# Reviewing an antibody Fv against a Cytophagales plasmid stabilization protein

A tyrosine stands out at this site, in a loop just past a helix, with a leucine and a methionine close behind it. It belongs to the target, a plasmid stabilization protein from Cytophagales. All structures and outcomes here are computed, and none has been confirmed by experiment.

Target: MQVYITPRAERNFDSIVDDIKQKWGQKTAKEFIQKVDEIFKLLKNYPLMGQVENNDIRGFQLSRQTRILYRIRDNKIIVLSFFDVRQDPKKKLG

Starting Fv: VH: QITLKESGPTLVKPTQTLTLTCTVSGFSLKDSLINWIRQPPGKALEWLGVILSERIYNYNAAFMSRLTITKDNSKNQVVLTMNNMDPVDTATYYCARFDDEIGTPTFDYWGQGTLVTVSS VL: DIQMTQSPSSLSASVGDRVTITCKASQDISYYLAWYQQKPGKAPKLLIYDASTRFTGVPDRFSGSGYGTDFTFTISSLQPEDIATYFCQQYYSIPFTFGQGTKLEIK

Predicted structure:
């Protein structure tokens, strides 16, 4: 089974990596990238490990702040987005 | 020959921490996904979680606050740690391997299980 | 969590009988359902996956069917060595959940 990353998910990923580099340094960003790669390898072999969010969309929790949304279609894993609450600080008042 | 075997205490007092070890042989632990599953007396099996790598695990949300699973490839061991045990946690505990041939989250090999009793 | 309700809880049948066990899911799980056999004092064995596909080495008297919420496991001609508890597992979504089991006995 192949993993395909949508343009939206690719932009999400790049934005999260850049934010991590800026705030926490390059070592932490590299660890994030490596963890994502390990998760993609897992999902290639066990695509059902993500919890069903709705219909055919699944979520895999990468950390407390970040989850991966994907779909299984035509024997492919299609990564739809990366969601990271660290990039949306507007939930704080002040 | 593929084997999994659970070991650890059979009696634990309430509030104590349970530590169980799953020792495997006949296959590469490094390339395998080991799960913990328990069965309370007279009840259905409950999936507790799976360890994939040192950084990647997936836990049943019902146990996530008390549960840690770790993996030591050099010792062929997977360790379950469960904090704050309660009498309702009395169960037979199994380790089990995700199926290697099909690539589904089904369990092709299981240990024989170990009964853990939680009581004063 | 997806609840798996299995029936009957126990079953008594004669050698050669056709045996049927059902599993109902609390929501649509597609075909992501497995059946296991656990003989007394032994570890469970995987029999059926994806609702209807036999695992390697499983005799063809064991079969499964169903899609969505209603699933059936069948032993076409019961043998003495089939004394065991049988249970289903959904793997549509975590947490993976199991039926409570059906204890099968020979009359």
């Amino acid at each position: 089974m192949q993993v395909y990353i949508t343009p939206r998910a690719e932009r999400n990923f790049d934005s999260i990596v850049d934010d991590i580099k800026q705030k926490w340094g390059q070592k932490t960003a590299k660890e994030f990238i490596q963890k994502v790669d390990e998760i993609f390898k897992l999902l290639k072999n066990y695509p059902l490990m993500g919890q069903v969010e709705n219909n055919d969309i699944r979520g895999f929790q990468l950390s407390r702040q970040t989850r991966i949304l994907y779909r299984i279609r035509d024997n492919k894993i299609i990564v739809l987005s990366f969601f990271d609450v660290r990039q949306d600080p507007k939930k704080k008042l002040g | 020959q593929i084997t999994l075997k659970e070991s650890g205490p059979t009696l634990v007092k309430p509030t104590q921490t349970l530590t169980l070890t799953c020792t495997v042989s006949g296959f590469s632990l490094k390339d395998s996904l080991i799960n913990w599953i328990r069965q309370p007396p007279g009840k259905a099996l409950e999936w507790l979680g799976v360890i994939l790598s040192e950084r990647i695990y997936n836990y049943n949300a019902a146990f996530m606050s008390r549960l840690t699973i770790t993996k030591d490839n050099s010792k062929n061991q997977v360790v379950l740690t469960m904090n704050n045990m309660d009498p309702v946690d009395t169960a037979t505990y199994y380790c089990a391997r995700f199926d290697d041939e099909i690539g589904t989250p089904t369990f092709d090999y299981w240990g024989q299980g170990t009964l853990v009793t939680v009581s004063s | 969590d997806i609840q798996m309700t299995q029936s009957p809880s126990s079953l008594s049948a004669s050698v050669g009988d056709r045996v049927t066990i059902t599993c109902k899911a609390s929501q649509d799980i597609s075909y992501y359902l497995a059946w296991y056999q656990q003989k007394p004092g032994k570890a469970p064995k995987l029999l059926i996956y994806d609702a209807s596909t036999r695992f390697t080495g499983v005799p063809d008297r064991f079969s499964g069917s169903g899609y969505g919420t209603d699933f059936t496991f069948t032993i076409s001609s019961l043998q003495p060595e089939d004394i065991a508890t049988y249970f289903c597992q959904q793997y549509y979504s975590i947490p993976f959940t199991f039926g409570q089991g059906t204890k099968l006995e020979i009359k």

Binder residues carry H: for the heavy chain or L: for the light chain, and target residues have no prefix. Numbering is sequential along each chain and follows no antibody scheme. Each variant is built on and compared with the incumbent, the best design so far.

## N to I at position H:58, F to I at H:98, Y to L at L:91

Per the model, binding after these swaps moves neither up nor down, and the starting design stays. H:I58 gives up a hydrogen bond to the M49 backbone but reaches F60. H:I98 keeps Y46 and loses M49, L:L91 only grazes L48, and the H:D99 backbone loses its bond to Y46. New nonpolar contacts may offset these losses.

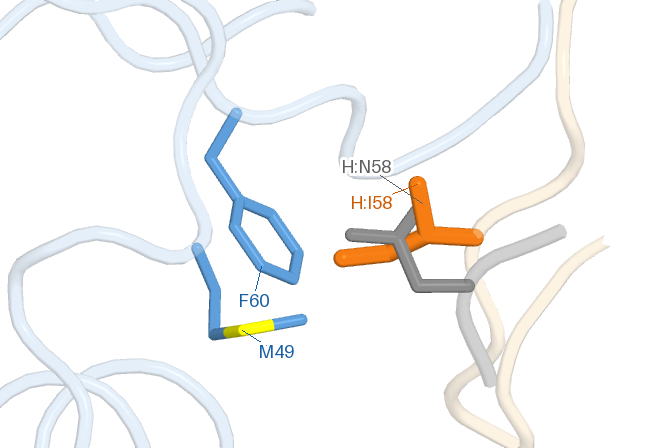
N to I at position H:58 beside M49 and F60, with the old side chain gray, the new one orange and target residues blue. Only one of the repeated predictions is pictured each time, with dashes for its possible hydrogen bonds; the description keeps to bonds found in a majority of the models.

## S to D at position H:53, F to V at H:98

With this pair, the binder is predicted to hold the target far less firmly. In the incumbent, H:S53 hydrogen-bonds to E38 and H:F98 rests against Y46 and M49. The variant cannot be placed reliably, so repulsion between aspartate and E38, or poorer filling by valine, remains conjecture.

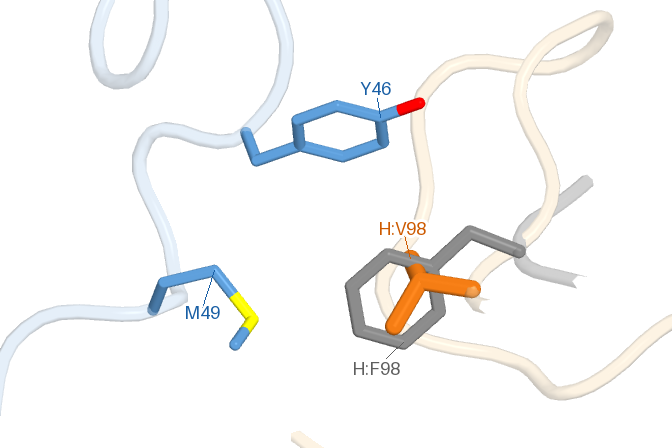
F to V at position H:98, with Y46 and M49.

## G to K at position H:103, S to N at L:93

The prediction classes this variant as affinity-enhancing, and it becomes the incumbent. Glycine in CDR-H3 hardly reaches N45 and Y46, whereas lysine lays its long side chain against both. H:S53 loses its bond to E38, while L:N93 preserves serine's bond to the V52 backbone. Lysine's reach is a plausible cause, though neither swap is tested alone.

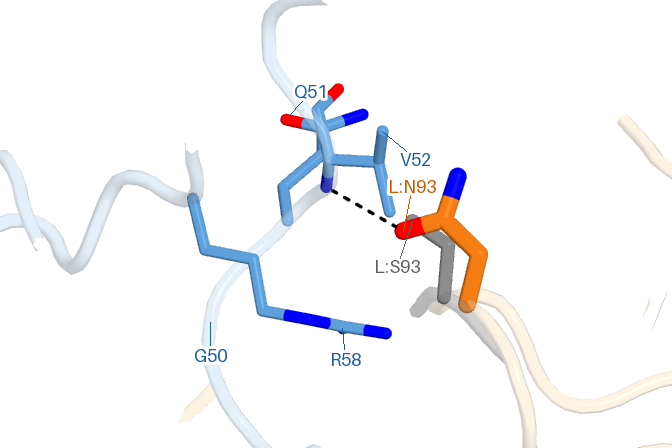
S to N at position L:93, with G50, Q51, V52 and R58.

## L to M at position H:33, R to S at H:55, I to T at L:94

Relative to the incumbent, these swaps make a poorer predicted binder. H:M33 covers L42 and Y46 as leucine does. H:S55 replaces a salt bridge to E38 with a hydrogen bond, L:T94 trades packing against Q51 for hydrogen bonds, and H:K103 slips off Y46. The new polar contacts apparently fail to repay what is lost.

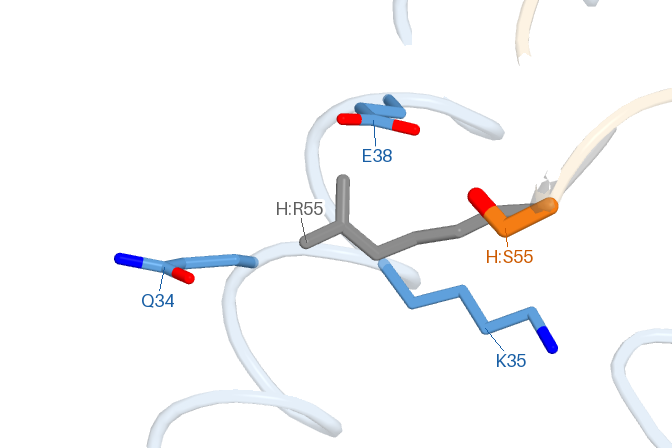
R to S at position H:55, with Q34, K35 and E38.

## Y to H at position H:57, N to H at H:58

This variant keeps about the same computed affinity and is not carried forward. Position H:57 has no lasting target contact with either residue. H:H58 lies against M49 and bonds to its backbone, where the incumbent's asparagine is now only marginally engaged, yet that closer fit brings no evident benefit.

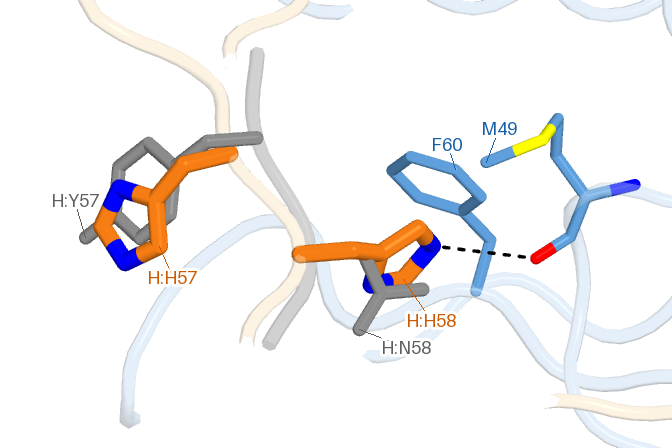
Y to H at position H:57 and N to H at H:58, with M49 and F60.

## S to N at position H:53, I to Y at H:56

If the binder acquires both swaps, the complex is expected to be less stable. H:N53, like serine, only brushes E38. H:Y56 leaves E38, keeps I39 and spreads across L42, M49 and F60. That wider hydrophobic coverage looks attractive, so the contacts do not explain the decline.

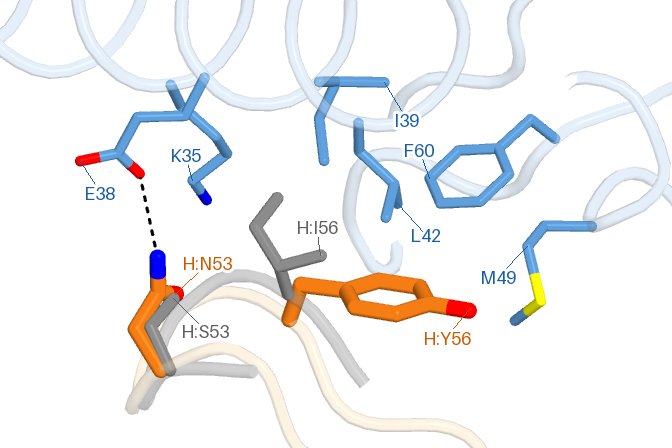
S to N at position H:53 and I to Y at H:56, with E38, I39, L42, M49 and F60.

## S to D at position H:53, Y to V at L:92, I to Y at L:94

Modelled binding moves sharply downward after these swaps, and no dependable arrangement emerges. In the incumbent, L:Y92 lies against V52 and bonds through its backbone to R58, while L:I94 meets Q51. Aspartate near E38 again accompanies a large loss, but disruption of CDR-L3 could also be responsible.

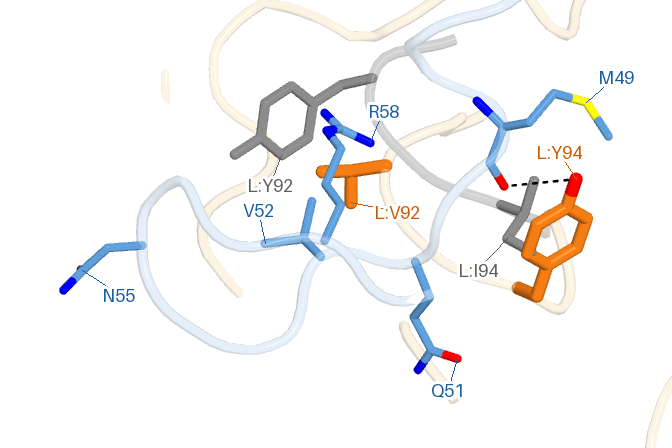
Y to V at position L:92 and I to Y at L:94, with Q51, V52 and R58.

## K to F at position H:103, N to S at L:93

With these swaps, the binder holds the target less firmly in the model. H:F103 still meets N45 and Y46, and L:S93 still bonds to the V52 backbone. The unchanged contacts leave the loss unexplained, and the lysine and asparagine stay.

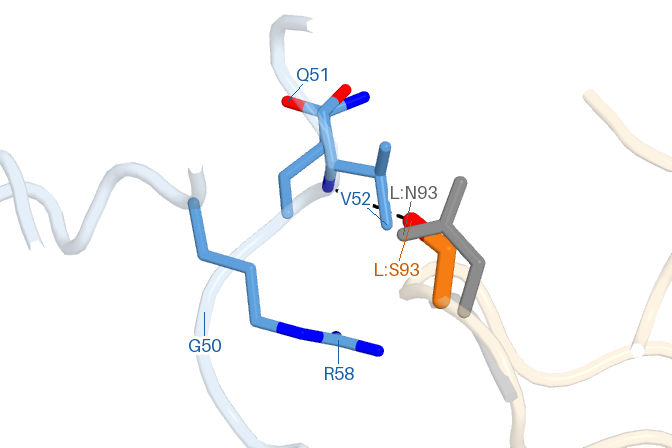
N to S at position L:93, with G50, Q51, V52 and R58.

## S to R at position H:53, T to F at H:104, Y to E at L:92

This variant is predicted to be strongly affinity-reducing, and its placement is too uncertain to read. Bulky residues replace H:S53 and H:T104, which sit at the fringes of E38 and Y46 respectively, and a carboxylate replaces the ring against V52. Crowding and lost nonpolar packing are both possible causes.

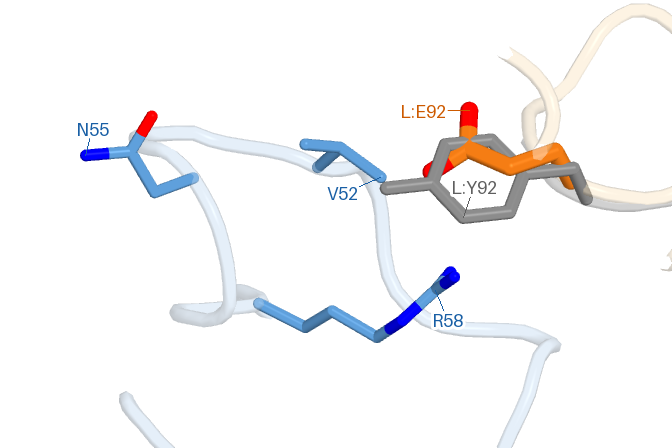
Y to E at position L:92, with V52, N55 and R58.

## R to L at position H:55, N to L at H:58, I to P at L:94

Together these swaps make a better predicted binder, which becomes the incumbent. H:L55 keeps K35 but gives up the E38 salt bridge, so that bridge appears dispensable, and H:S53 regains its bond to E38. H:L58 settles against M49, a good chemical match for leucine. L:P94 meets M49 and G50 and bonds through its backbone to Q51. Proline may hold CDR-L3 in a suitable shape, though its share of the gain is unknown.

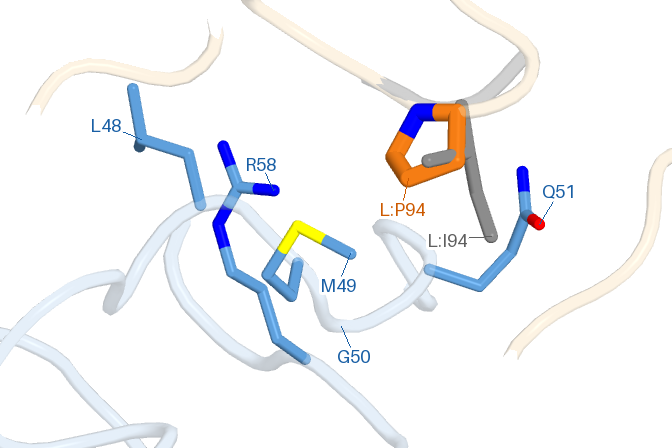
I to P at position L:94, with M49, G50 and Q51.

## L to I at position H:33, F to V at H:98

This variant loses predicted affinity. Both new residues retain their partners, Y46 for H:I33 and Y46 and M49 for H:V98. However, H:L58 and L:P94 lose M49, and the H:D99 backbone bond to Y46 disappears. The swaps may unsettle how their neighbours fit around the target loop.

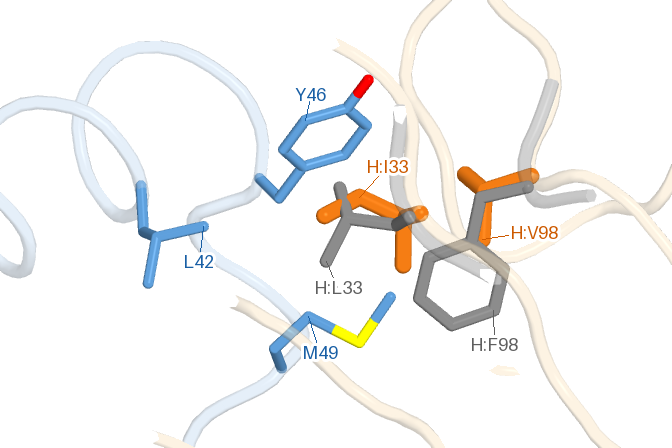
L to I at position H:33 and F to V at H:98, with L42, Y46 and M49.

## L to W at position H:52, K to W at H:103, P to M at H:105

Once the binder takes these swaps, the modelled complex is less stable. H:W52 keeps L42 and H:W103 keeps N45 and Y46, so the large rings find no new partners. H:M105 engages Y46, L48 and M49, where proline contributes little. The tryptophans' bulk may outweigh any benefit from methionine.

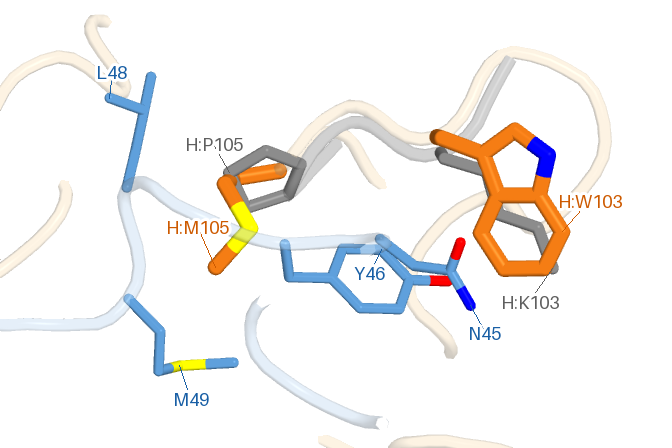
K to W at position H:103 and P to M at H:105, with N45, Y46, L48 and M49.

## L to I at position H:33, D to E at H:100

Per the model, binding stays about level, and the incumbent stands. H:I33 touches Y46 as leucine does, and H:E100 remains at that ring's edge. Since isoleucine is tolerated here, valine at H:98 becomes the likelier cause of the earlier loss when those two were paired.

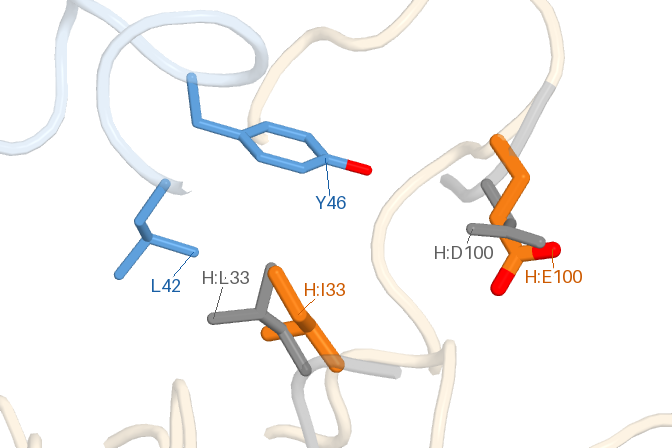
L to I at position H:33 and D to E at H:100, with L42 and Y46.

## I to R at position H:102, P to Y at L:94

With this pair, the predicted hold on the target is far weaker. Position H:102 makes no consistent contact before or after. L:Y94 loses G50 but keeps M49 and the backbone bond to Q51, and adds further contact with Q51. These changes hardly explain so large a drop; loop shape or the added charge may matter.

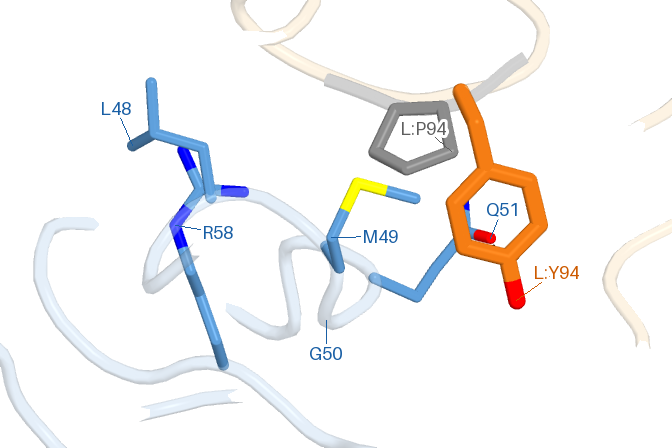
P to Y at position L:94, with M49, G50 and Q51.

## D to V at position H:99, N to Y at L:93

The computed verdict on this variant is affinity-reducing. H:V99 loses the backbone bond to Y46, and H:K103 also parts from that ring. L:Y93 lies against Q51 and V52 without asparagine's hydrogen bonds to them. Packing alone seems a poor substitute at these polar anchors.

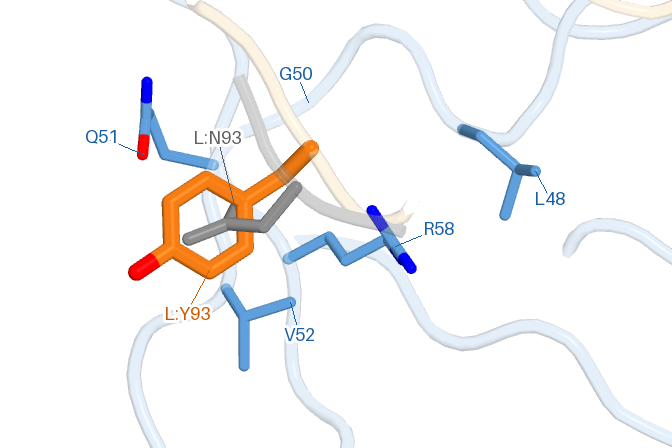
N to Y at position L:93, with G50, Q51, V52 and R58.

## K to L at position H:103, P to L at L:94

Against the incumbent, the two leucines give a poorer binder in the prediction. H:L103 keeps N45 but loses Y46. L:L94 retains the backbone bond to Q51 but loses M49 and G50. Both positions thus cover less of the target loop, which may account for the decline.

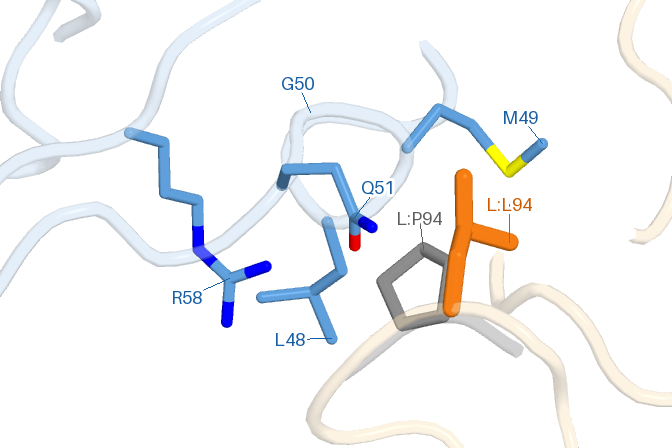
P to L at position L:94, with M49, G50 and Q51.

## S to T at position H:53, P to L at H:105

This variant gains predicted affinity and becomes the incumbent. H:T53 rests against E38 in place of serine's hydrogen bond. H:L105 fits against Y46, L48 and M49, a hydrophobic patch that proline only skirts. H:L52 adds M49 and H:I56 reaches L62, while L:P94 and L:F96 release M49. Filling the patch plausibly helps, but leucine is not tested alone, and methionine reaches the same residues in a losing variant.

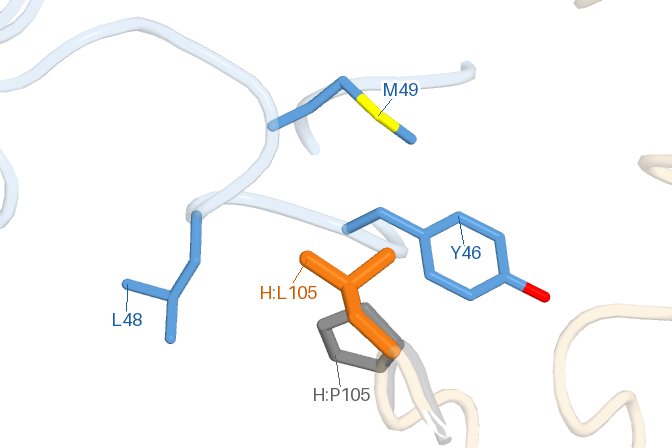
P to L at position H:105, with Y46, L48 and M49.

## L to Y at position H:52, E to P at H:54, D to E at H:100

With these swaps, the complex is expected to be about as stable as before, so the incumbent stays. H:Y52 keeps L42 but loses M49 and F60. Position H:54 still makes no regular contact, and H:100 still only skims Y46. A hydrogen bond from H:T53 to E38 and the return of L:F96 to M49 may compensate.

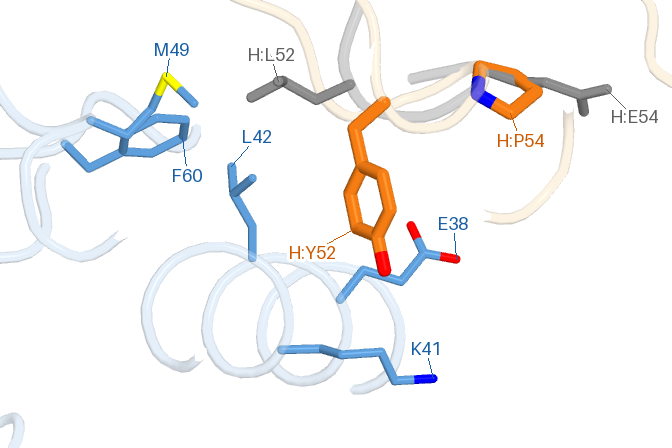
L to Y at position H:52 and E to P at H:54, with E38, L42, M49 and F60.

## The resulting design and what the target wants

The best design carries H:T53, H:L55, H:L58, H:K103, H:L105, L:N93 and L:P94, and is predicted to bind far better than the start, with a confidently modelled interface.

Final Fv: VH: QITLKESGPTLVKPTQTLTLTCTVSGFSLKDSLINWIRQPPGKALEWLGVILTELIYLYNAAFMSRLTITKDNSKNQVVLTMNNMDPVDTATYYCARFDDEIKTLTFDYWGQGTLVTVSS VL: DIQMTQSPSSLSASVGDRVTITCKASQDISYYLAWYQQKPGKAPKLLIYDASTRFTGVPDRFSGSGYGTDFTFTISSLQPEDIATYFCQQYYNPPFTFGQGTKLEIK

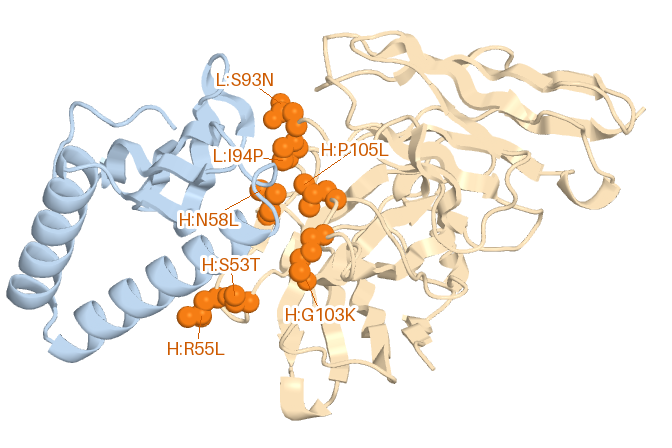
The final complex, with the target pale blue, the binder pale orange and side chains that differ from the start as orange spheres.

The predictions favor a nonpolar surround for Y46, L48 and M49: leucines at H:58 and H:105, leucine or isoleucine at H:33, and the rings of H:F98 and L:Y32. H:L52 and H:I56 extend that surface over I39, L42, F60 and L62. Lysine is the preferred residue tried at H:103, against N45 and Y46, and a small hydroxyl side chain suits H:53 beside E38.

They also favor keeping the hydrogen bonds from the H:D99 backbone to Y46, from the L:Y92 backbone to R58, from L:N93 to Q51 and V52, and from the L:P94 backbone to Q51.

The swaps to avoid are those bringing charge to H:53, valine to H:98, aromatic bulk to H:56 or H:103, or replacements for L:Y92 and L:P94. Each appears only alongside other swaps, so these cautions are inferences from combinations.